The target is a bacterial signal transduction response regulator.

Target sequence: MTAKKTTSAKKPGAKRATGEHAKGAGDEPLVLIADDFGDAREMYREYLVFSGFRAAEARDGKEAIERAHELAPSVILMDLAMPSMDGWEATRRLKADARTKKIPVIAITGHALSGDAERARAAGCDGVLSKPCLPERVVEEVRRVLARRRA

Starting binder sequence: LLERIRRILKLPIRYKERYESQGYEFTEEQAEEFQESFNKLAKLILERDKEEKKKGGKKKKKQ

Co-folded model of the target and the binder:
């Protein structure tokens, strides 16, 4: 008689999730909006939410970093012209951290002349928009950036 | 809902005032584009709300 035992190999990743959400609510991409001007954040949020995104907000670069760690957003909109913390510094830190470096960053800059676009891309930004920028163009850029990363 | 719509319609003016106070130029054409965008958004939000209220309000009427 033979007592053949099956191997103990269990599929480690097939564990059942807790499955508590409505599926649709968990699938919409979360956009983190970093801007020190509350009316600008509301402007972007209203358009993004109506367009099928979720939105979270940050009032400065430090809060943007903290919320990116906390929420793991799909995209960050970063106002580089914030007067208190340089959005450049926040972007650099996000791109240096293994947990956040893959999150696309769309820079929004207040300088009309170029130079900032090249610096933003060199810092690792995945998109650049110049102020004043229509919220519709912000939504289009978010979609474009997400399609590139997901596809 | 109406308070949200009122805020939305004022955002272009507030945005313009902020950026001009910082020394940026905000042209009349840009102001018109921003206002048109927000007018359209407000209309779409109101239309969505009307459709939801119609679904809730019309079921009781018969005869």

All structures and outcomes described here come from model predictions, and none from experiment.

## Mutant 1: I8R

I8, in the binder's first helix, packs against target E46. Relative to the starting design, I8R weakens the predicted interaction. The mutant cannot be placed reliably on the target, so its contacts are unknown. Arginine could in principle pair with the glutamate, but the position may suit a nonpolar side chain better.

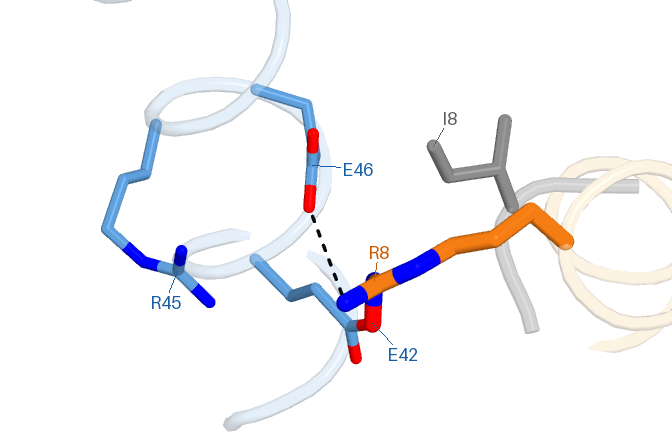
I8R near target E42, R45 and E46, with the old side chain gray, the new one orange and target residues blue. Throughout, dashed lines are the polar contacts of just the one model drawn; the discussion ignores those that don't recur across predictions.

## Mutant 2: R4E/F26L

R4, in the first helix, forms a salt bridge with target E46, and F26, in the binder's loop, rests on target P132. The predicted outcome of R4E/F26L is a loss of binding. L26 still meets P132, while E4 sets a negative charge beside E46. Repulsion is a plausible cause, although the smaller loop residue may also contribute.

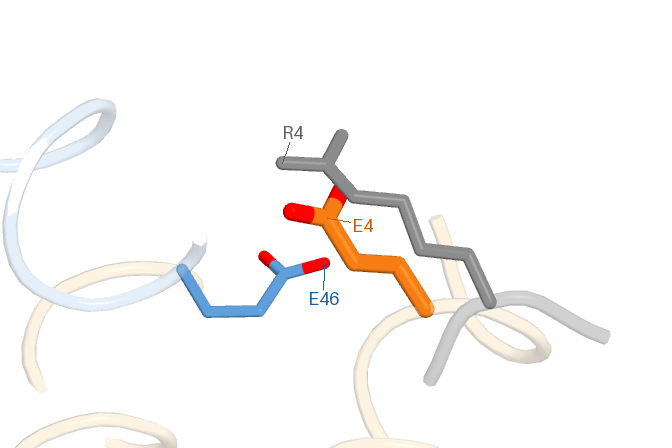
R4E beside target E46.

## Mutant 3: E33D

E33, in the binder's second helix, lies against target L134. Predicted binding strength for E33D seems about level with the running best, still the starting design. D33 keeps both the charge and the contact, which suggests that the extra length of glutamate adds little.

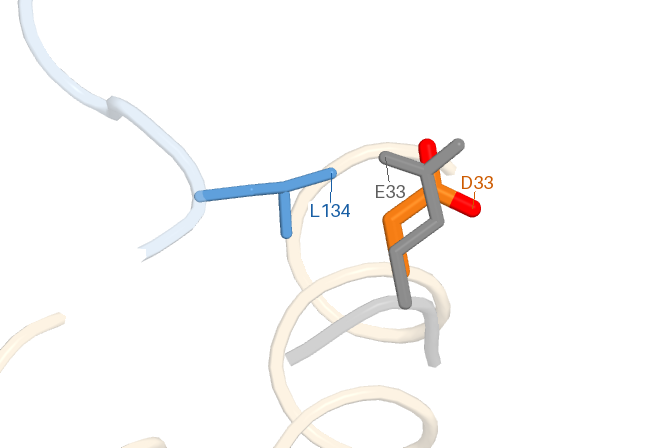
E33D beside target L134.

## Mutant 4: E33Q/S37D

In the second helix, E33 contacts target L134, while S37 hydrogen-bonds to target E136 and, through its backbone, to target Y47. Judged against the running best, E33Q/S37D confers diminished predicted binding. Q33 stays on L134, but D37 trades the serine's hydrogen bonds for packing against L134 and P135. Binder R7 also gains packing with target E42. An acid may be unwelcome near E136, but this pair cannot separate the two effects.

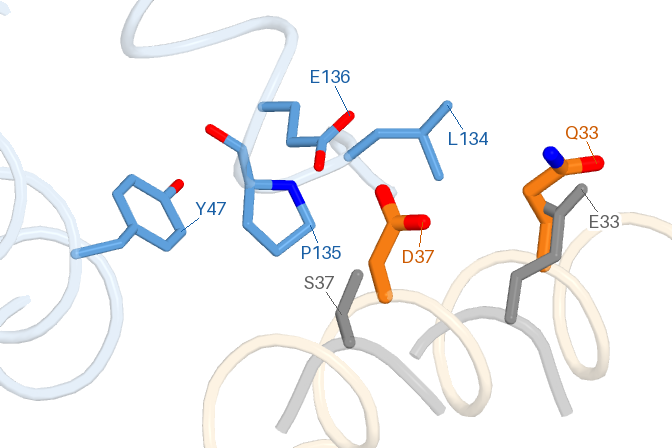
E33Q and S37D with target Y47, L134, P135 and E136.

## Mutant 5: R14M

R14, in the first helix, packs against target D39 and forms a salt bridge with it. The computed verdict on R14M is that it is inconsequential. Methionine preserves the packing, and binder R7 takes up a salt bridge with D39, which may compensate for the one lost.

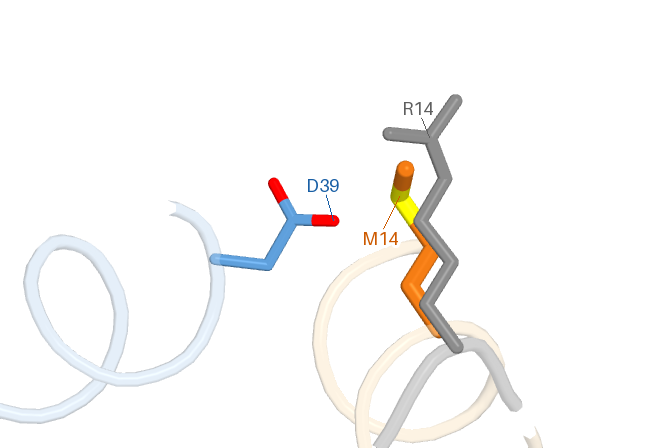
R14M beside target D39.

## Mutant 6: R18W/L44V

R18, in the first helix, forms a salt bridge with target D36 and lies against target F37. L44, in the second, contacts target F50. Relative to the running best, R18W/L44V makes the modelled interaction weaker. Both new residues keep their aromatic partners, but the salt bridge disappears and binder L11 loses contact with target E42. The missing charge pair, the shorter reach of valine, or both could be responsible.

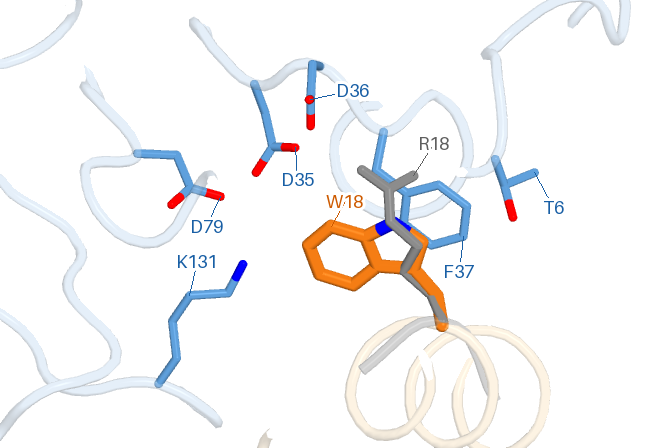
R18W, with the old binder overlaid on the new pose, among target residues including D36, F37 and K131.

## Mutant 7: Q30E

Q30, in the second helix, packs against target P132. The outcome of Q30E is no real change in predicted binding. E30 only grazes the proline, so this contact appears to contribute little.

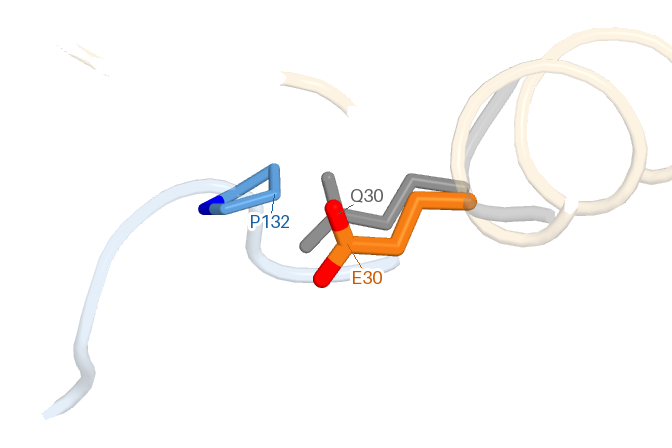
Q30E near target P132.

## Mutant 8: F38M

F38, in the second helix, sits against target M43, Y47 and P135. Predicted binding strength for F38M is higher than for the running best. M38 retains M43 and Y47 and gives up P135, which binder F34 now reaches. The slimmer, more flexible methionine may let this hydrophobic cluster settle more closely. F38M is carried forward as the new running best.

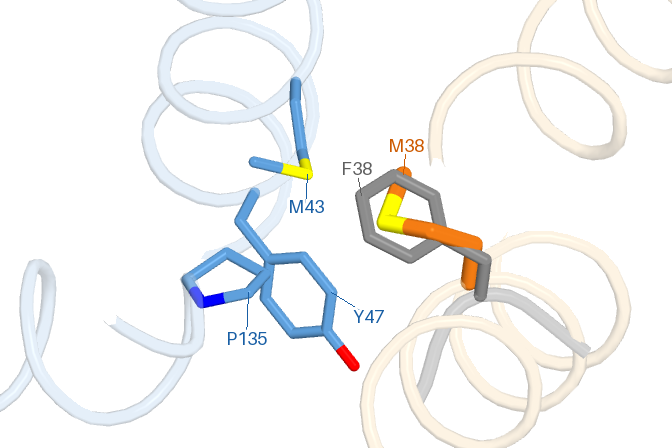
F38M with target M43, Y47 and P135.

## Mutant 9: L41K

L41, in the second helix, packs against target E46, Y47 and F50. Judged against the running best, L41K sharply diminishes predicted binding. K41 still touches both aromatic rings but loses E46 instead of forming a salt bridge with it. The likely cost is an unpaired charge on a largely nonpolar surface.

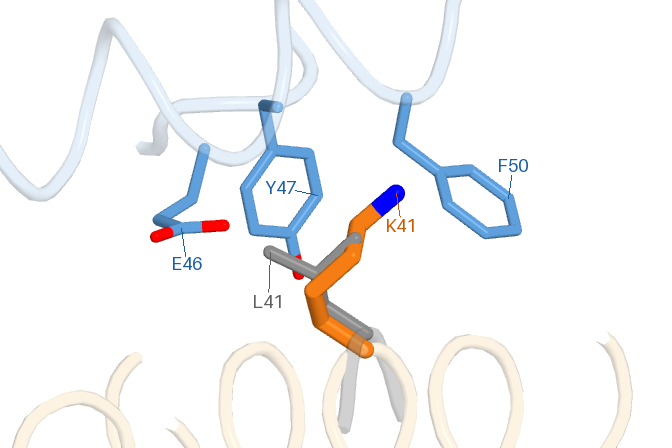
L41K with target E46, Y47 and F50.

## Mutant 10: Q30N/F34R

Both positions lie in the second helix. Q30 now only brushes target P132, whereas F34 contacts target M43 and the stretch from P132 to P135. In the prediction, Q30N/F34R proves highly detrimental. No dependable binding pose emerges. Replacing a central aromatic ring with a charged group is the likelier cause, given that Q30E was tolerated, but neither substitution is tested alone.

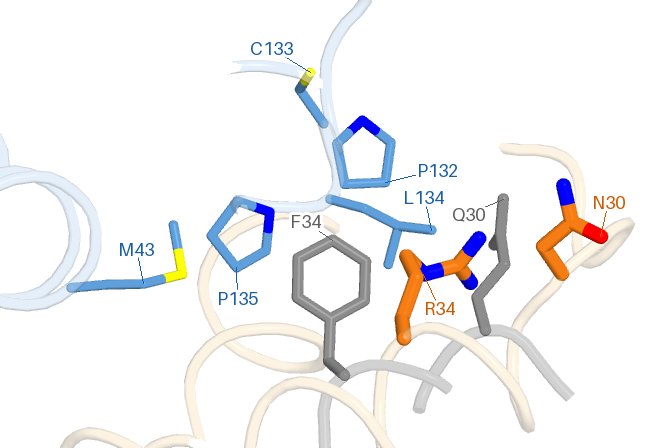
Q30N and F34R with target M43, P132, C133, L134 and P135.

## Mutant 11: S37A

S37, in the second helix, hydrogen-bonds to target Y47 and E136. Relative to the running best, S37A leaves the predicted interaction neither stronger nor weaker. A37 keeps the backbone bond to Y47 and packs against that residue, while the bond to E136 is lost, as is the salt bridge between binder R14 and target D39. The serine hydroxyl therefore seems dispensable when its replacement is small and neutral.

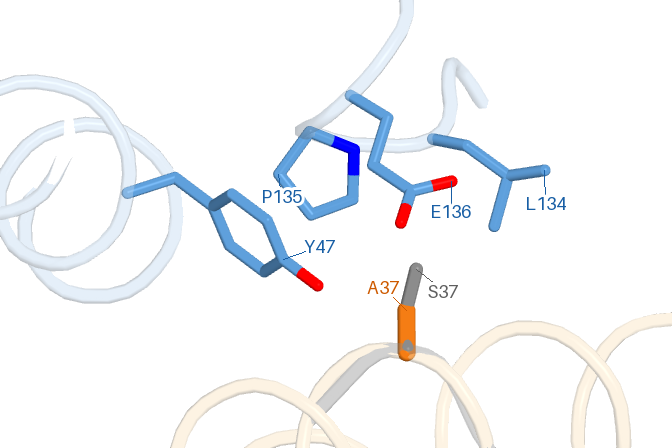
S37A with target Y47, L134, P135 and E136.

## Mutant 12: Y19H/F26Y

Y19, in the first helix, packs against target K131 and P132 and hydrogen-bonds to the K131 backbone. F26, in the loop, also rests on P132. The modelled outcome of Y19H/F26Y is a loss of binding. H19 retains only the packing with K131, and Y26 stays on P132. Both side chains are more polar than those they replace, which may suit the surface around the proline less well.

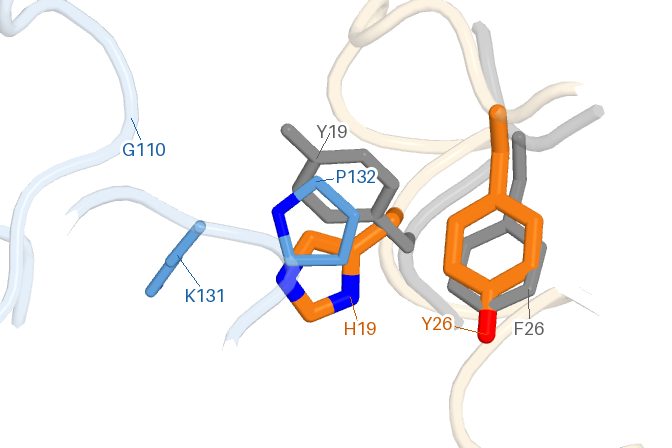
Y19H and F26Y with target G110, K131 and P132.

## Mutant 13: Y19M/E33Q

Y19 again starts with its contacts to target K131 and P132, and E33 with its contact to target L134. Computed binding strength for Y19M/E33Q is higher than for the running best. M19 packs against K131 without the hydrogen bond, and Q33 makes only marginal contact with L134.

These reduced contacts do not explain the gain. Methionine may suit the aliphatic part of the lysine, or removing a negative charge may help on an acidic target surface, but neither can be credited individually. Both substitutions join F38M in the running best.

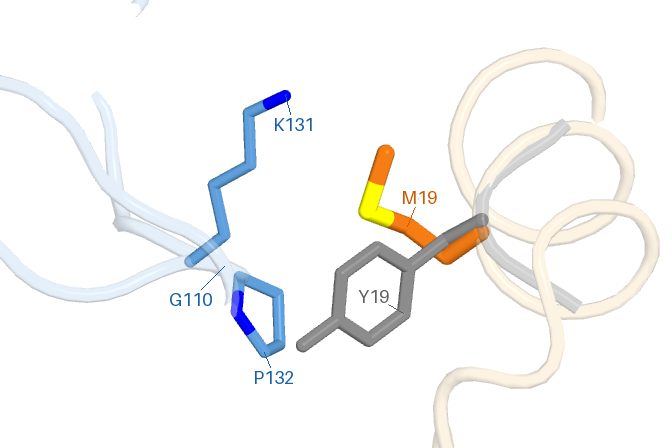
Y19M with target G110, K131 and P132.

## Mutant 14: R18E/M38I

Binder R18 pairs with target D36 and touches target F37, while binder M38 packs against target M43 and Y47. Judged against the running best, R18E/M38I confers greatly diminished predicted binding. E18 keeps F37 but loses the salt bridge, and I38 keeps both partners of the methionine. Target F37 also gains contact with binder Q22 and loses it with binder Y15. Charge reversal near D36 is a plausible cause, though the branched isoleucine may fit less well too.

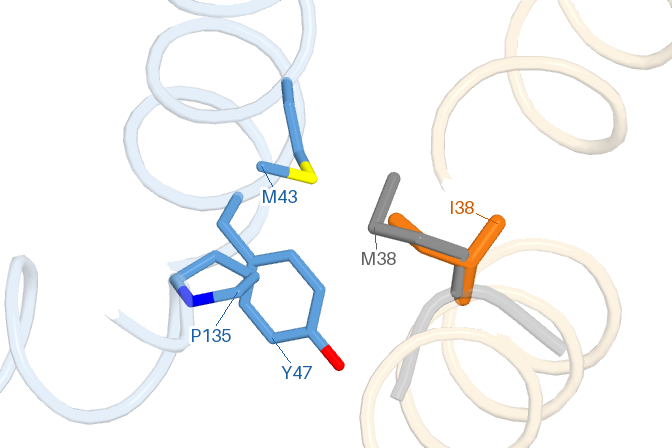
M38I with target M43, Y47 and P135.

## Mutant 15: L11M

L11, in the first helix, packs against target D39, E42 and M43. The computed verdict on L11M is unfavorable. M11 no longer contacts D39, and at a distance binder R48 loses a hydrogen bond to the backbone of target F50. The compact branch of leucine probably fills this site better than an unbranched chain.

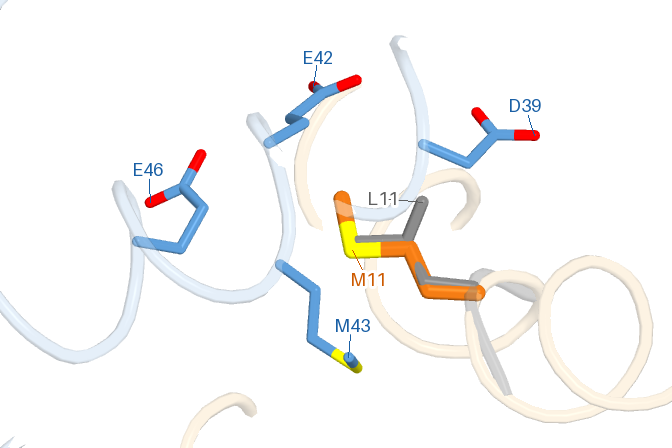
L11M with target D39, E42, M43 and E46.

## Mutant 16: R18N/Y24K

Binder R18 contacts target D36 and F37, and Y24, in the loop, lies against target G110. Relative to the running best, R18N/Y24K weakens the predicted interaction. N18 keeps F37 without the salt bridge, and K24 scarcely reaches G110. Every replacement of R18 has removed the D36 pairing and lowered predicted binding, which suggests that the pairing matters, although a second substitution was always present.

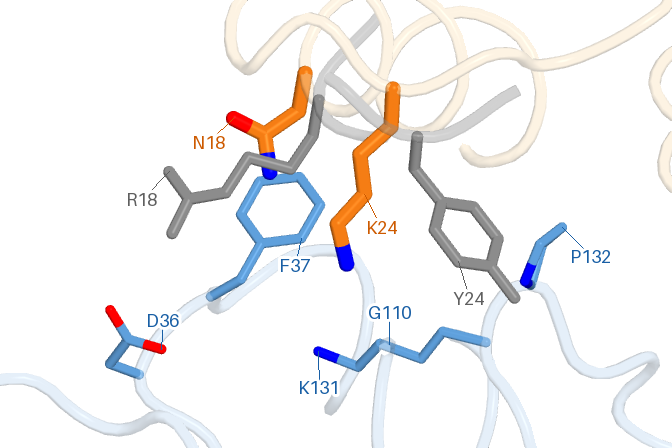
R18N and Y24K with target D36, F37, G110, K131 and P132.

## Mutant 17: I8L

I8, in the first helix, packs against target E46. The expected outcome of I8L is essentially unchanged binding. L8 makes the same contact. Taken with I8R, this suggests that the position needs a moderately sized nonpolar side chain, with the exact branching unimportant.

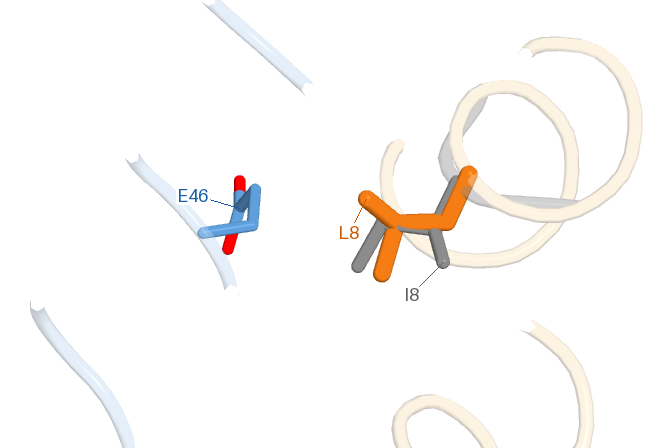
I8L beside target E46.

## Mutant 18: S37D

Binder S37 hydrogen-bonds to target Y47 and E136, and is here replaced on its own. Predicted binding strength for S37D is lower than for the running best. D37 packs against Y47 and P135 and bonds to the E136 backbone, but its carboxylate lies close to that of E136. Binder Y15, M38 and R48 also lose contacts with target F37, Y47 and F50, respectively. Since alanine was tolerated, the added charge or bulk is a likelier cause than the missing hydroxyl, which also fits E33Q/S37D.

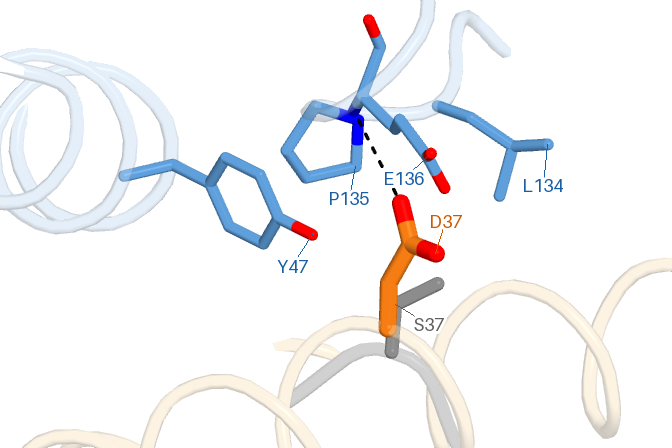
S37D with target Y47, L134, P135 and E136.

## Mutant 19: E20V/K43R

Neither E20, in the binder's first helix, nor K43, in its second, makes lasting contact with the target. Judged against the running best, E20V/K43R confers improved predicted binding. V20 and R43 also stay off the interface, and binder Y15 loses its contact with target F37, so the contacts do not account for the gain. An effect on the binder's own conformation or overall charge is possible. Both substitutions are kept.

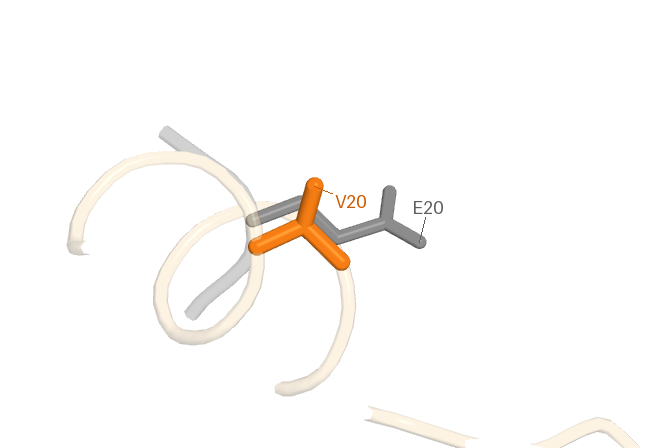
E20V, with no target residue close enough to be shown.

## The final design and what the predictions favor

The best design overall carries Y19M/E20V/E33Q/F38M/K43R. Its predicted binding is far stronger than that of the starting design, and its interface is modelled with confidence.

Final binder sequence: LLERIRRILKLPIRYKERMVSQGYEFTEEQAEQFQESMNKLARLILERDKEEKKKGGKKKKKQ

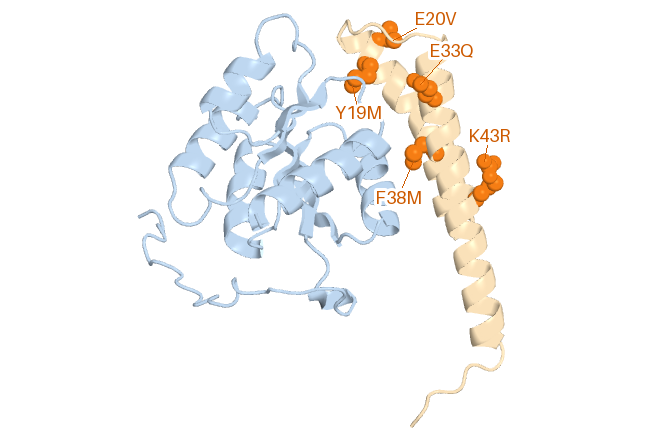
The final complex, with the target pale blue, the binder pale orange and the side chains that differ from the start as orange spheres.

The predictions favor a hydrophobic center over target M43, Y47, F50 and P132 to P135. Binder F34, M38 and L41 supply it, with methionine preferred to phenylalanine at 38, and L44, I45 and R48 extend it over F50. In the first helix, leucine is preferred to methionine at 11, and isoleucine or leucine serves at 8. Binder Y15 packs against target A40, M43 and P132 and hydrogen-bonds to Y44 and the C133 backbone, though it was never varied. Binder M19, Y24 and F26 cover the target's loop residues G110, K131 and P132.

Along the target's acidic edge, the predictions favor positive charge, with binder R4 facing E46, R7 facing E42, R14 facing D39 and R18 facing D36. Evidence for keeping R4 and R18 comes only from paired substitutions, while R14 can give way to methionine. Position 37 suits a small neutral residue, and positions 30 and 33 tolerate conservative changes. The features to avoid are positive charges at binder positions 8, 41 and probably 34, and acidic side chains facing target E136 and probably D36 and E46.